# Side-chain replacements in a nanobody against a DUF4160 protein

The target is a bacterial DUF4160 domain-containing protein: MSPTVFRDGEFRFFFFSREESRPHIHVSHPDGEAKFWLSPTVELARNIGLSSQRIKEAERLVETRQQEIIDAWNNHFCG

The starting nanobody, numbered sequentially along the chain: QVQLVESGGGLVQAGGSLRLSCAASGSISDLSRVGWYRQAPGKQRELVAVIKSSGTTNYADSVEGRSTISSDNAKNTVYLQLSSLKPEDTAVYYCNARDVRSTPDGGIPEYWGQGTQVTVSS

Folding the sequences together gives this model.
Amino acid sequence: MSPTVFRDGEFRFFFFSREESRPHIHVSHPDGEAKFWLSPTVELARNIGLSSQRIKEAERLVETRQQEIIDAWNNHFCG
Amino acid sequence: QVQLVESGGGLVQAGGSLRLSCAASGSISDLSRVGWYRQAPGKQRELVAVIKSSGTTNYADSVEGRSTISSDNAKNTVYLQLSSLKPEDTAVYYCNARDVRSTPDGGIPEYWGQGTQVTVSS
């Protein structure tokens, strides 16, 4: 079970595993899922099924909480 | 597949301005980001500016305050306005983009233009 970092509407943002050392966050939605890199800037890394509009929405949410998510990443995997 | 075509480069005197254009063969609303990189002779390629589908922009320190990146979705074109140009801005400028639509394996395609030369004389 991957811990949820936060939810917003039908999006769930969560950490999966530290398969890569570069900080990242996964997002799930009824339409599909995606992955975003968190540093040096928020950047789409993977997309399965999400429309351009859903990706835009998810990216804005990640950007808004970027530092909060990076802090949670460090707590979860480094701390 | 998206093709990117740069234009607007040329020779300009120090202190002058140029606007670079990057025309995409498809809708730029389907790209997660579009950006400009540059490479001067003997130097590594470096990021200049990027605009993301969210509207967020980022600039390299070397051009911050002297550059503006913007998009025109109706023309599927991204612009880089450079002002107060210096000889050290001389480089080939490349347009780069990443798709929102994934490949079958889930990867995000990346596209590069062929580049446009900017030369700043003293």

All structures and binding changes here are computed predictions, not experimental observations.

## Round 1: S102->L

What happens to binding when the nanobody carries S102->L? It probably deteriorates sharply. In CDR3, S102 rests against the target's N47 and hydrogen-bonds to its backbone. Leucine is bulkier and has no hydroxyl to make that bond, and the variant finds no reliable binding position. The starting design remains the running best.

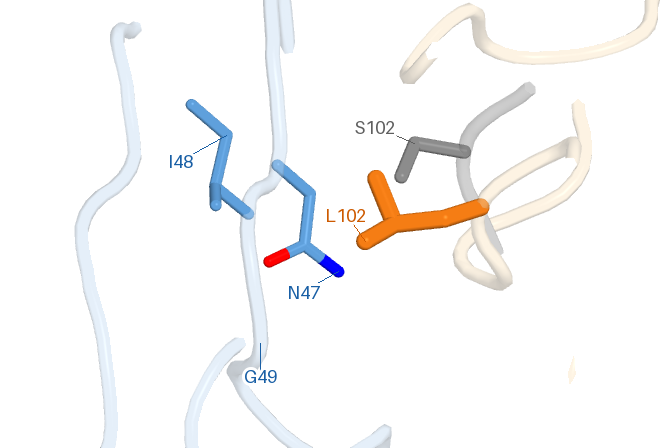
S102->L near the target's N47, I48 and G49, with the old side chain in gray, the new one in orange and target residues in blue. In every panel, a dashed line is a polar contact in that particular model; the discussion ignores those that don't recur across predictions.

## Round 2: S32->N

Should S32->N be avoided? No, it is predicted to boost binding, and it joins the running best. In CDR1, serine lies against the target's L44. Asparagine keeps that contact, and its longer amide side chain also hydrogen-bonds to E59 on a target helix. The binder's K52 gains a salt bridge to E59 too, which may help offset hydrogen bonds lost by its D30 and S53.

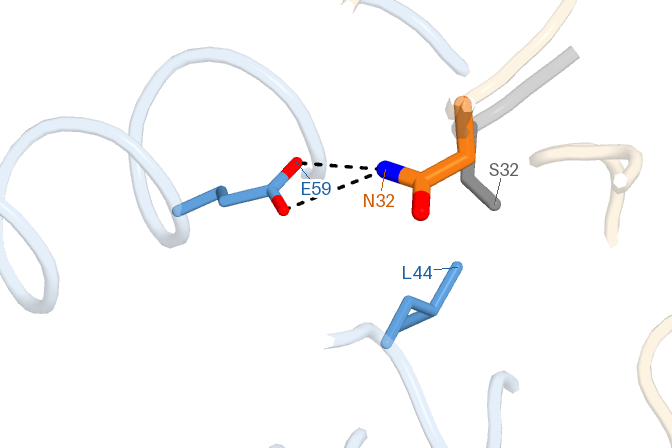
S32->N with the target's L44 and E59.

## Round 3: I108->L

Does the I108->L variant lose affinity? No, predicted affinity is preserved. This CDR3 isoleucine covers L44, A45 and R46 on a target strand, while leucine holds only L44. Other contacts come and go, and an equally large hydrophobic side chain seems to serve about as well. The running best keeps isoleucine.

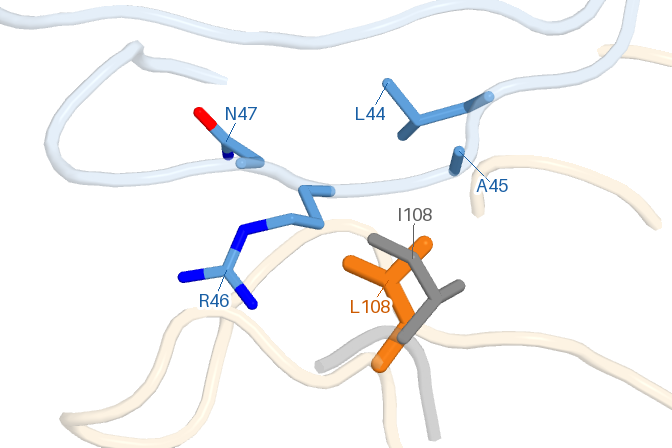
I108->L beside target residues L44 to N47.

## Round 4: P104->G + G106->F

How does binding respond to P104->G + G106->F? It probably weakens greatly, so neither is kept. In CDR3, P104 only grazes the target's I48, while G106 forms a backbone-to-backbone hydrogen bond with the target's N47. The variant has no dependable placement on the target. Removing proline may loosen the loop, or phenylalanine may crowd the backbone pairing.

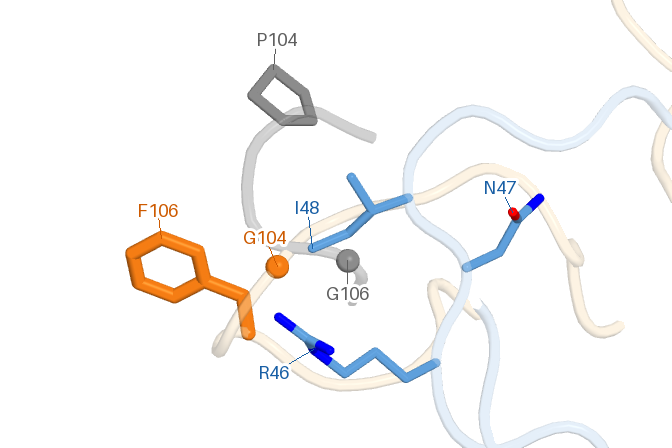
P104->G + G106->F laid onto the earlier design's pose, near the target's R46, N47 and I48.

## Round 5: K52->T

Is K52->T one to avoid? Yes, predicted binding drops steeply. The CDR2 lysine forms salt bridges with the target's E59 and E63 and hydrogen-bonds to the backbone of its V42. Threonine is short and uncharged, which plausibly explains why no convincing complex emerges. Lysine stays.

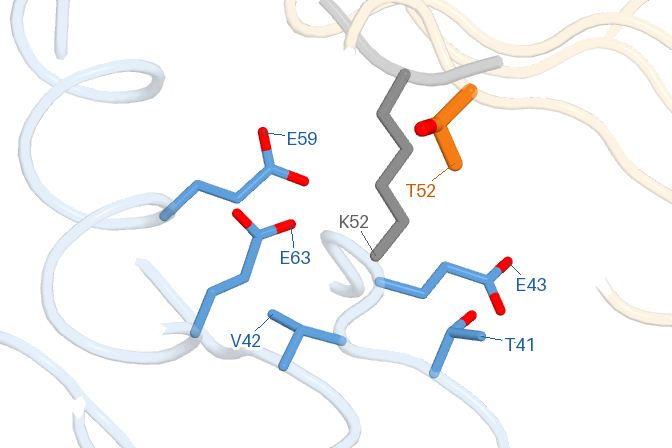
K52->T with the target's V42, E59 and E63.

## Round 6: S102->K

Does S102->K cost affinity? Yes, the predicted loss is large, and serine stays. In the running best, S102 nestles against the target's N47, I48 and G49. Lysine retains a hydrogen bond to the G49 backbone but leaves N47 and I48 for L50, and the binder's N32 slips off the target's L44. Taken with the leucine result, this suggests that the position needs a small side chain.

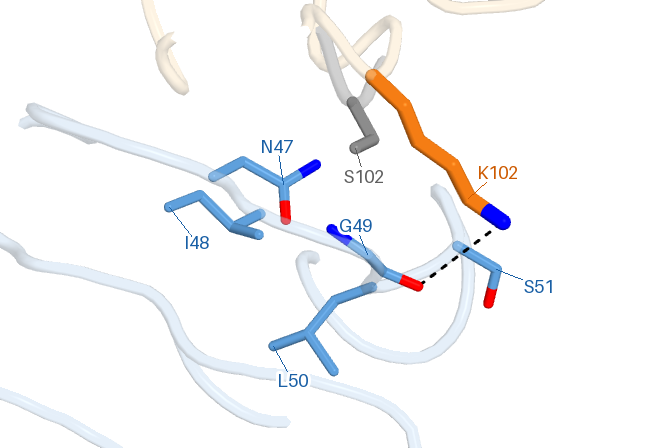
S102->K along target residues N47 to S51.

## Round 7: V100->L

What does V100->L do to binding? It probably weakens it, so valine is retained. This CDR3 valine sits between the target's strand residue L44 and helix residues S52 and I55. Leucine keeps the helix contacts and a backbone hydrogen bond to the target's N47, but trades L44 for K56. The binder's N32 also loses L44, suggesting that the larger side chain disturbs a snug fit.

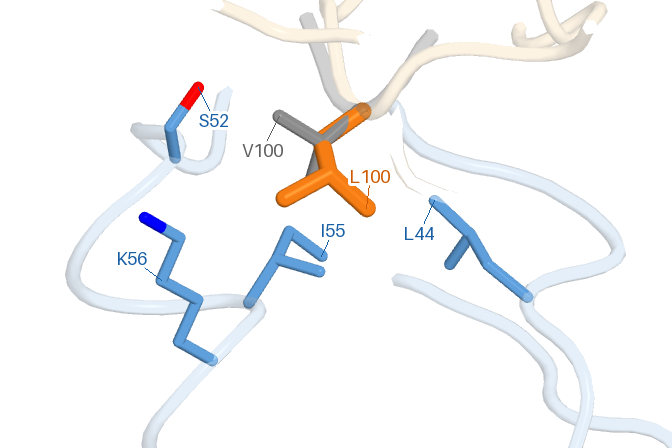
V100->L among the target's L44, S52, I55 and K56.

## Round 8: S54->T

Should a designer steer clear of S54->T? No, binding is expected to strengthen, and T54 enters the running best. The CDR2 serine only brushes the target's E63. Threonine hydrogen-bonds to E63 and settles against E59, R60 and E63. Its added methyl group probably fills space along the helix while the hydroxyl suits the acidic surface.

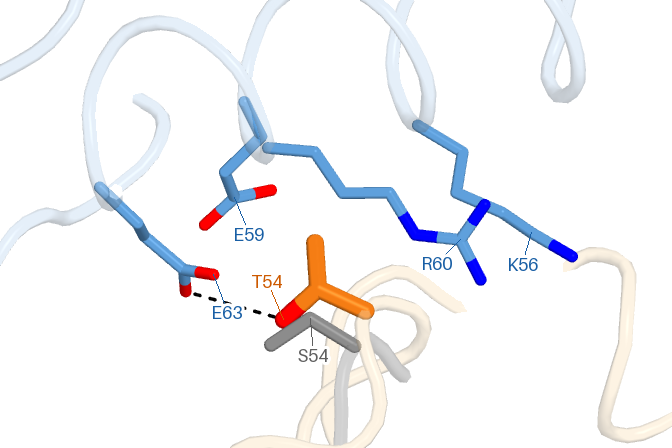
S54->T against the target's E59, R60 and E63.

## Round 9: K52->N

Is affinity lost with K52->N? Yes, a great deal of it in the prediction, so lysine stays. Asparagine hydrogen-bonds to the target's E59 and E63, but gives up lysine's salt bridges and its bond to the V42 backbone. As with threonine, the likely lesson is that a short, neutral side chain cannot stand in for a long, positive one at this acidic patch.

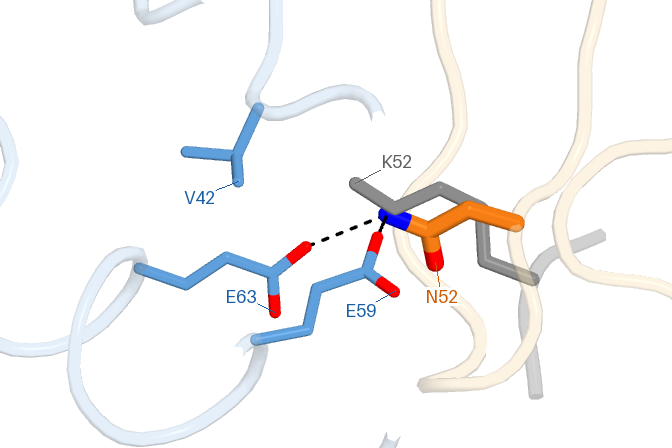
K52->N facing the target's V42, E59 and E63.

## Round 10: N32->Y + S53->A

What happens to binding with N32->Y + S53->A? It probably deteriorates badly, and the pair is dropped. Tyrosine still touches the target's L44 but lacks asparagine's hydrogen bond to E59. At CDR2 position 53, both serine and alanine only skim the target's K56. The missing bond is a plausible cause, though the replacements are not tested apart.

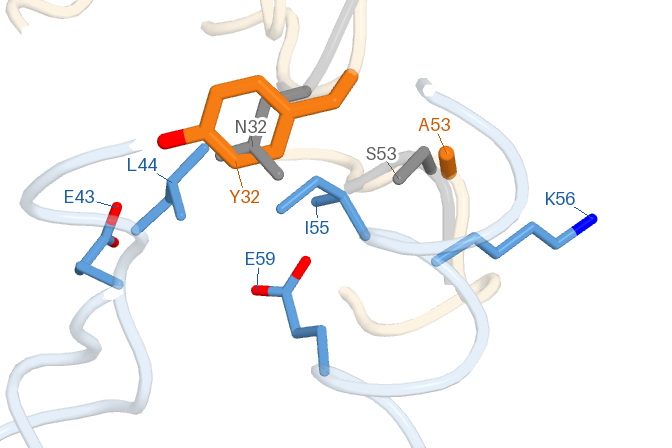
N32->Y + S53->A near the target's L44, K56 and E59.

## Round 11: S53->T + I108->V

Should S53->T + I108->V be avoided? Yes, modelled binding falls a long way, and neither carries forward. Threonine, like serine, hardly meets the target's K56. The shorter valine keeps the target's L44 and A45 but misses R46. The binder's N32 and T54 also lose their packing against L44 and R60, respectively. These modest shifts do not fully explain so large a drop.

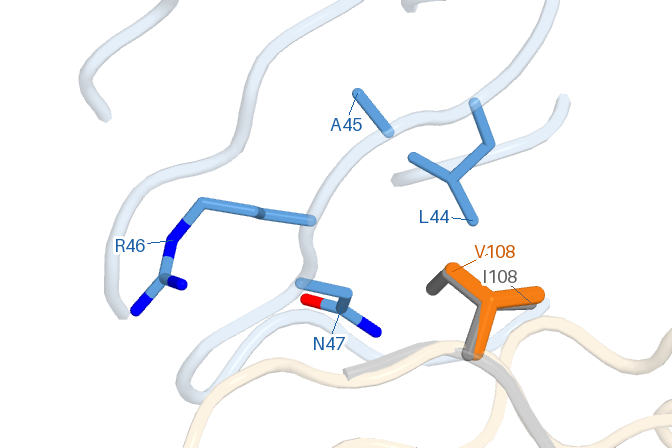
I108->V beside target residues L44 to N47.

## Round 12: N32->W + T56->Y

Does the N32->W + T56->Y variant lose affinity? Yes, it is predicted to lose heavily and is set aside. Tryptophan makes no lasting contact, whereas asparagine holds the target's L44 and E59. In CDR2, tyrosine leans on the target's E63 without threonine's hydrogen bond, and the binder's T54 loses its grip on the helix. Either large ring could be disrupting this polar network.

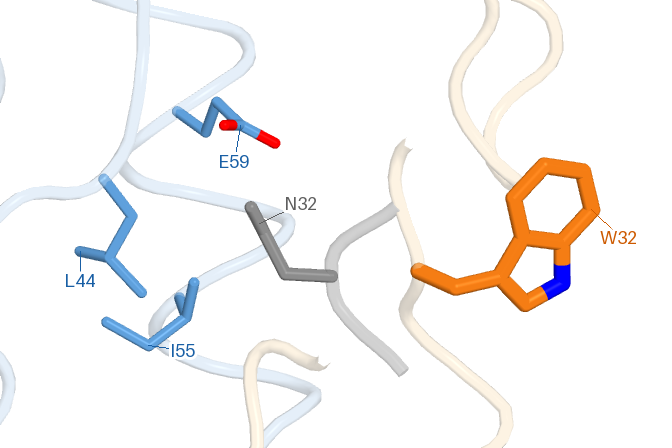
N32->W with the target's L44, I55 and E59.

## Round 13: R98->K

How does binding change with R98->K? It probably stays level. The CDR3 arginine forms a salt bridge with the target's E43, which lysine scarcely reaches despite carrying the same charge. That bridge therefore appears to contribute little. The running best keeps arginine.

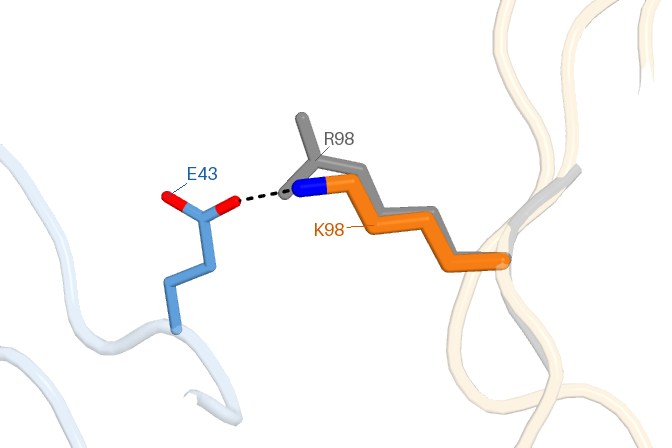
R98->K opposite the target's E43.

## Round 14: D30->Q

Is D30->Q best avoided? Not necessarily, as its predicted effect is neutral. Aspartate and glutamine at this CDR1 position both make only glancing contact with the target's S52, so the change in length and charge seems to matter little. Aspartate stays.

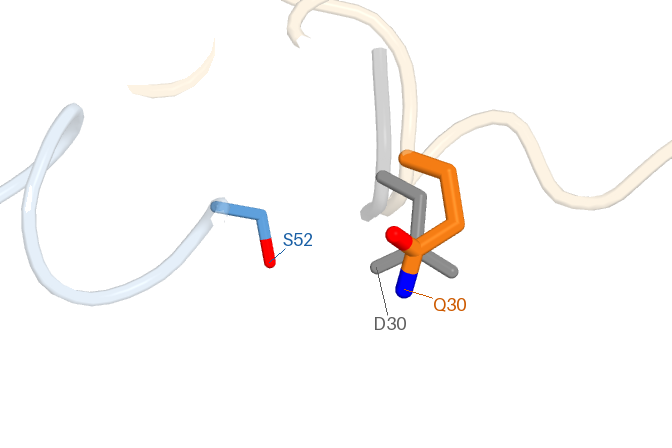
D30->Q near the target's S52.

## Round 15: S53->K

Does S53->K give up affinity? Yes, predicted affinity falls, and serine remains. The binder's serine sits at the edge of contact with the target's K56, while lysine presses against it. Bringing like charges together may cost more than the added contact is worth.

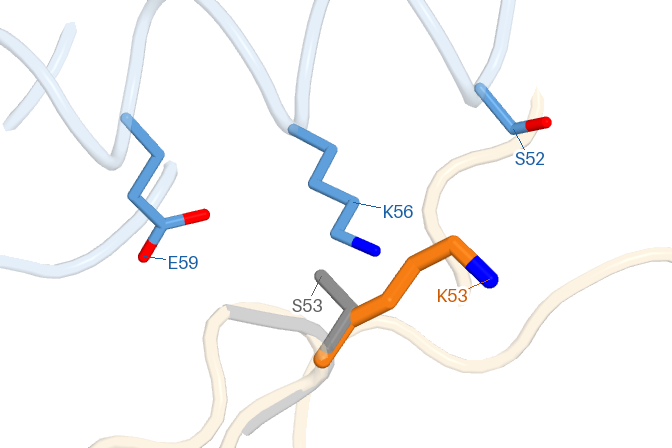
S53->K with the target's S52, K56 and E59.

## Round 16: V100->T + I108->L

What happens when the binder carries V100->T + I108->L? Binding probably improves, and both join the running best. Threonine, shaped much like valine, keeps the backbone hydrogen bond to the target's N47 and the contacts with S52 and I55. Leucine covers the target's L44 and A45 but lets go of R46. No new contact explains the gain. I108->L alone made little predicted difference in an earlier design, which points toward threonine, but the pair may act together.

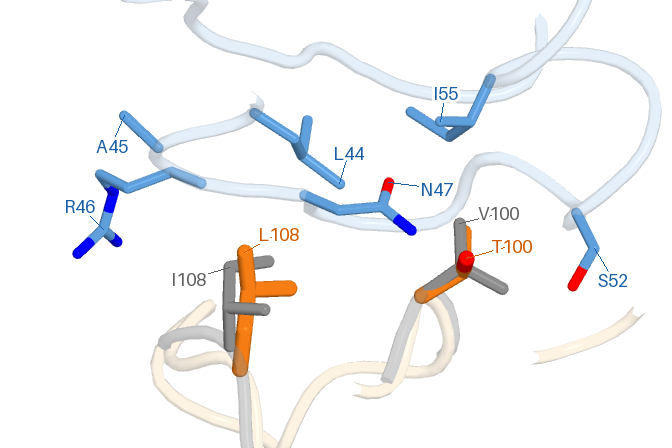
V100->T + I108->L with target residues L44 to N47, S52 and I55.

## Round 17: R101->F

Should R101->F be ruled out? Not necessarily, since computed binding hardly moves. The CDR3 arginine just grazes the target's S52, whereas phenylalanine rests on S51. The binder's S102 gains a backbone hydrogen bond to the target's N47, while its D105 and G106 lose theirs to the same strand. The changes seem to cancel, and arginine stays.

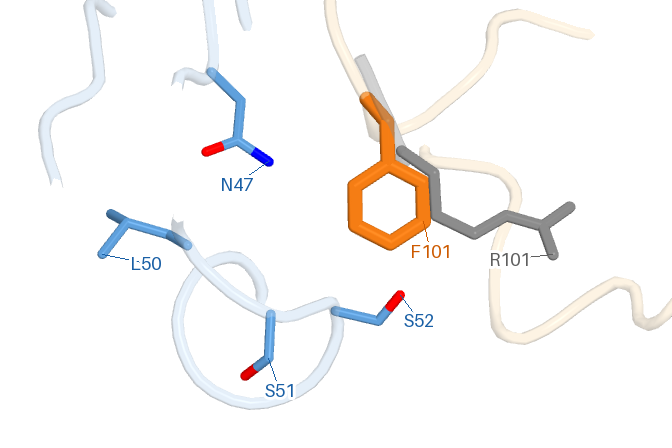
R101->F near the target's N47, L50, S51 and S52.

## Round 18: T100->G + G106->I

Does the T100->G + G106->I variant lose affinity? Yes, it is expected to bind more weakly and is not kept. Glycine at 100 retains the backbone bond to the target's N47 but has no side chain to meet S52 and I55. Isoleucine at 106 loses glycine's backbone pairing with N47, and the binder's D105 loses its bond to the target's R46. Either replacement could be responsible.

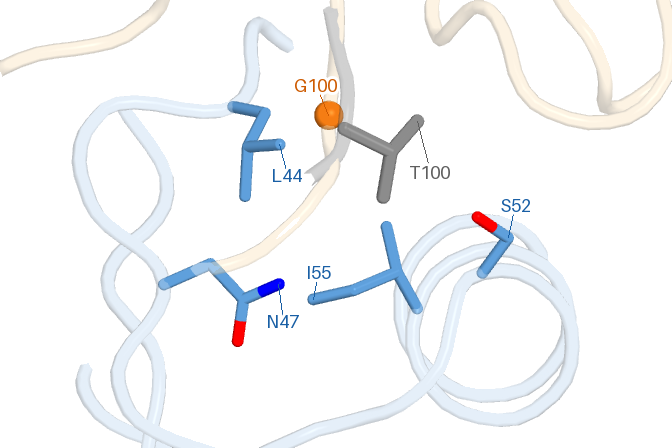
T100->G with the target's L44, N47, S52 and I55.

## What this target wants from a binder

The best design overall carries S32->N + S54->T + V100->T + I108->L and is predicted to bind far better than the start, with a confidently modelled interface.

Its sequence: QVQLVESGGGLVQAGGSLRLSCAASGSISDLNRVGWYRQAPGKQRELVAVIKSTGTTNYADSVEGRSTISSDNAKNTVYLQLSSLKPEDTAVYYCNARDTRSTPDGGLPEYWGQGTQVTVSS

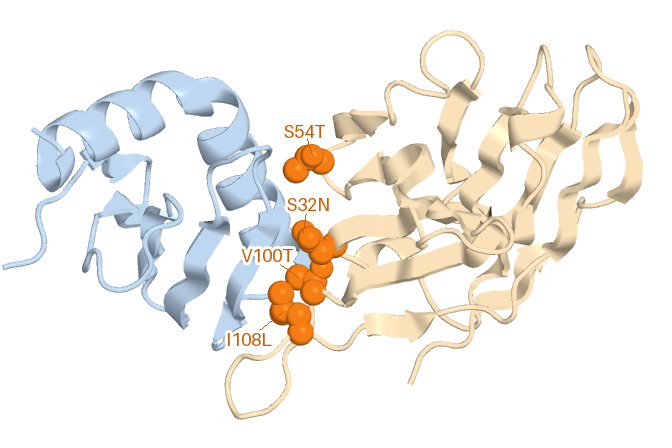
The final complex, with the target in pale blue, the binder in pale orange and the side chains that differ from the start as orange spheres.

Around the target's acidic E59 and E63, the predictions favor a long, positive lysine at binder position 52, supported by compact hydrogen-bonding side chains: asparagine at 32 and threonine at 54 and 56.

Along the target's strand from L44 to N47, they favor a CDR3 that can make backbone hydrogen bonds, with a small serine at 102, glycine retained at 106, and leucine or isoleucine at 108. Position 100 suits a compact, branched side chain such as threonine against the target's S52 and I55. Binder positions 30, 98 and 101 each tolerate the replacement tried.

The predictions argue against short, neutral residues at binder position 52, larger ones at 100 or 102, and lysine at 53 next to the target's K56. Aromatic rings at 32 or 56 and bulk at 106 also look unfavorable, though each appears only alongside another replacement.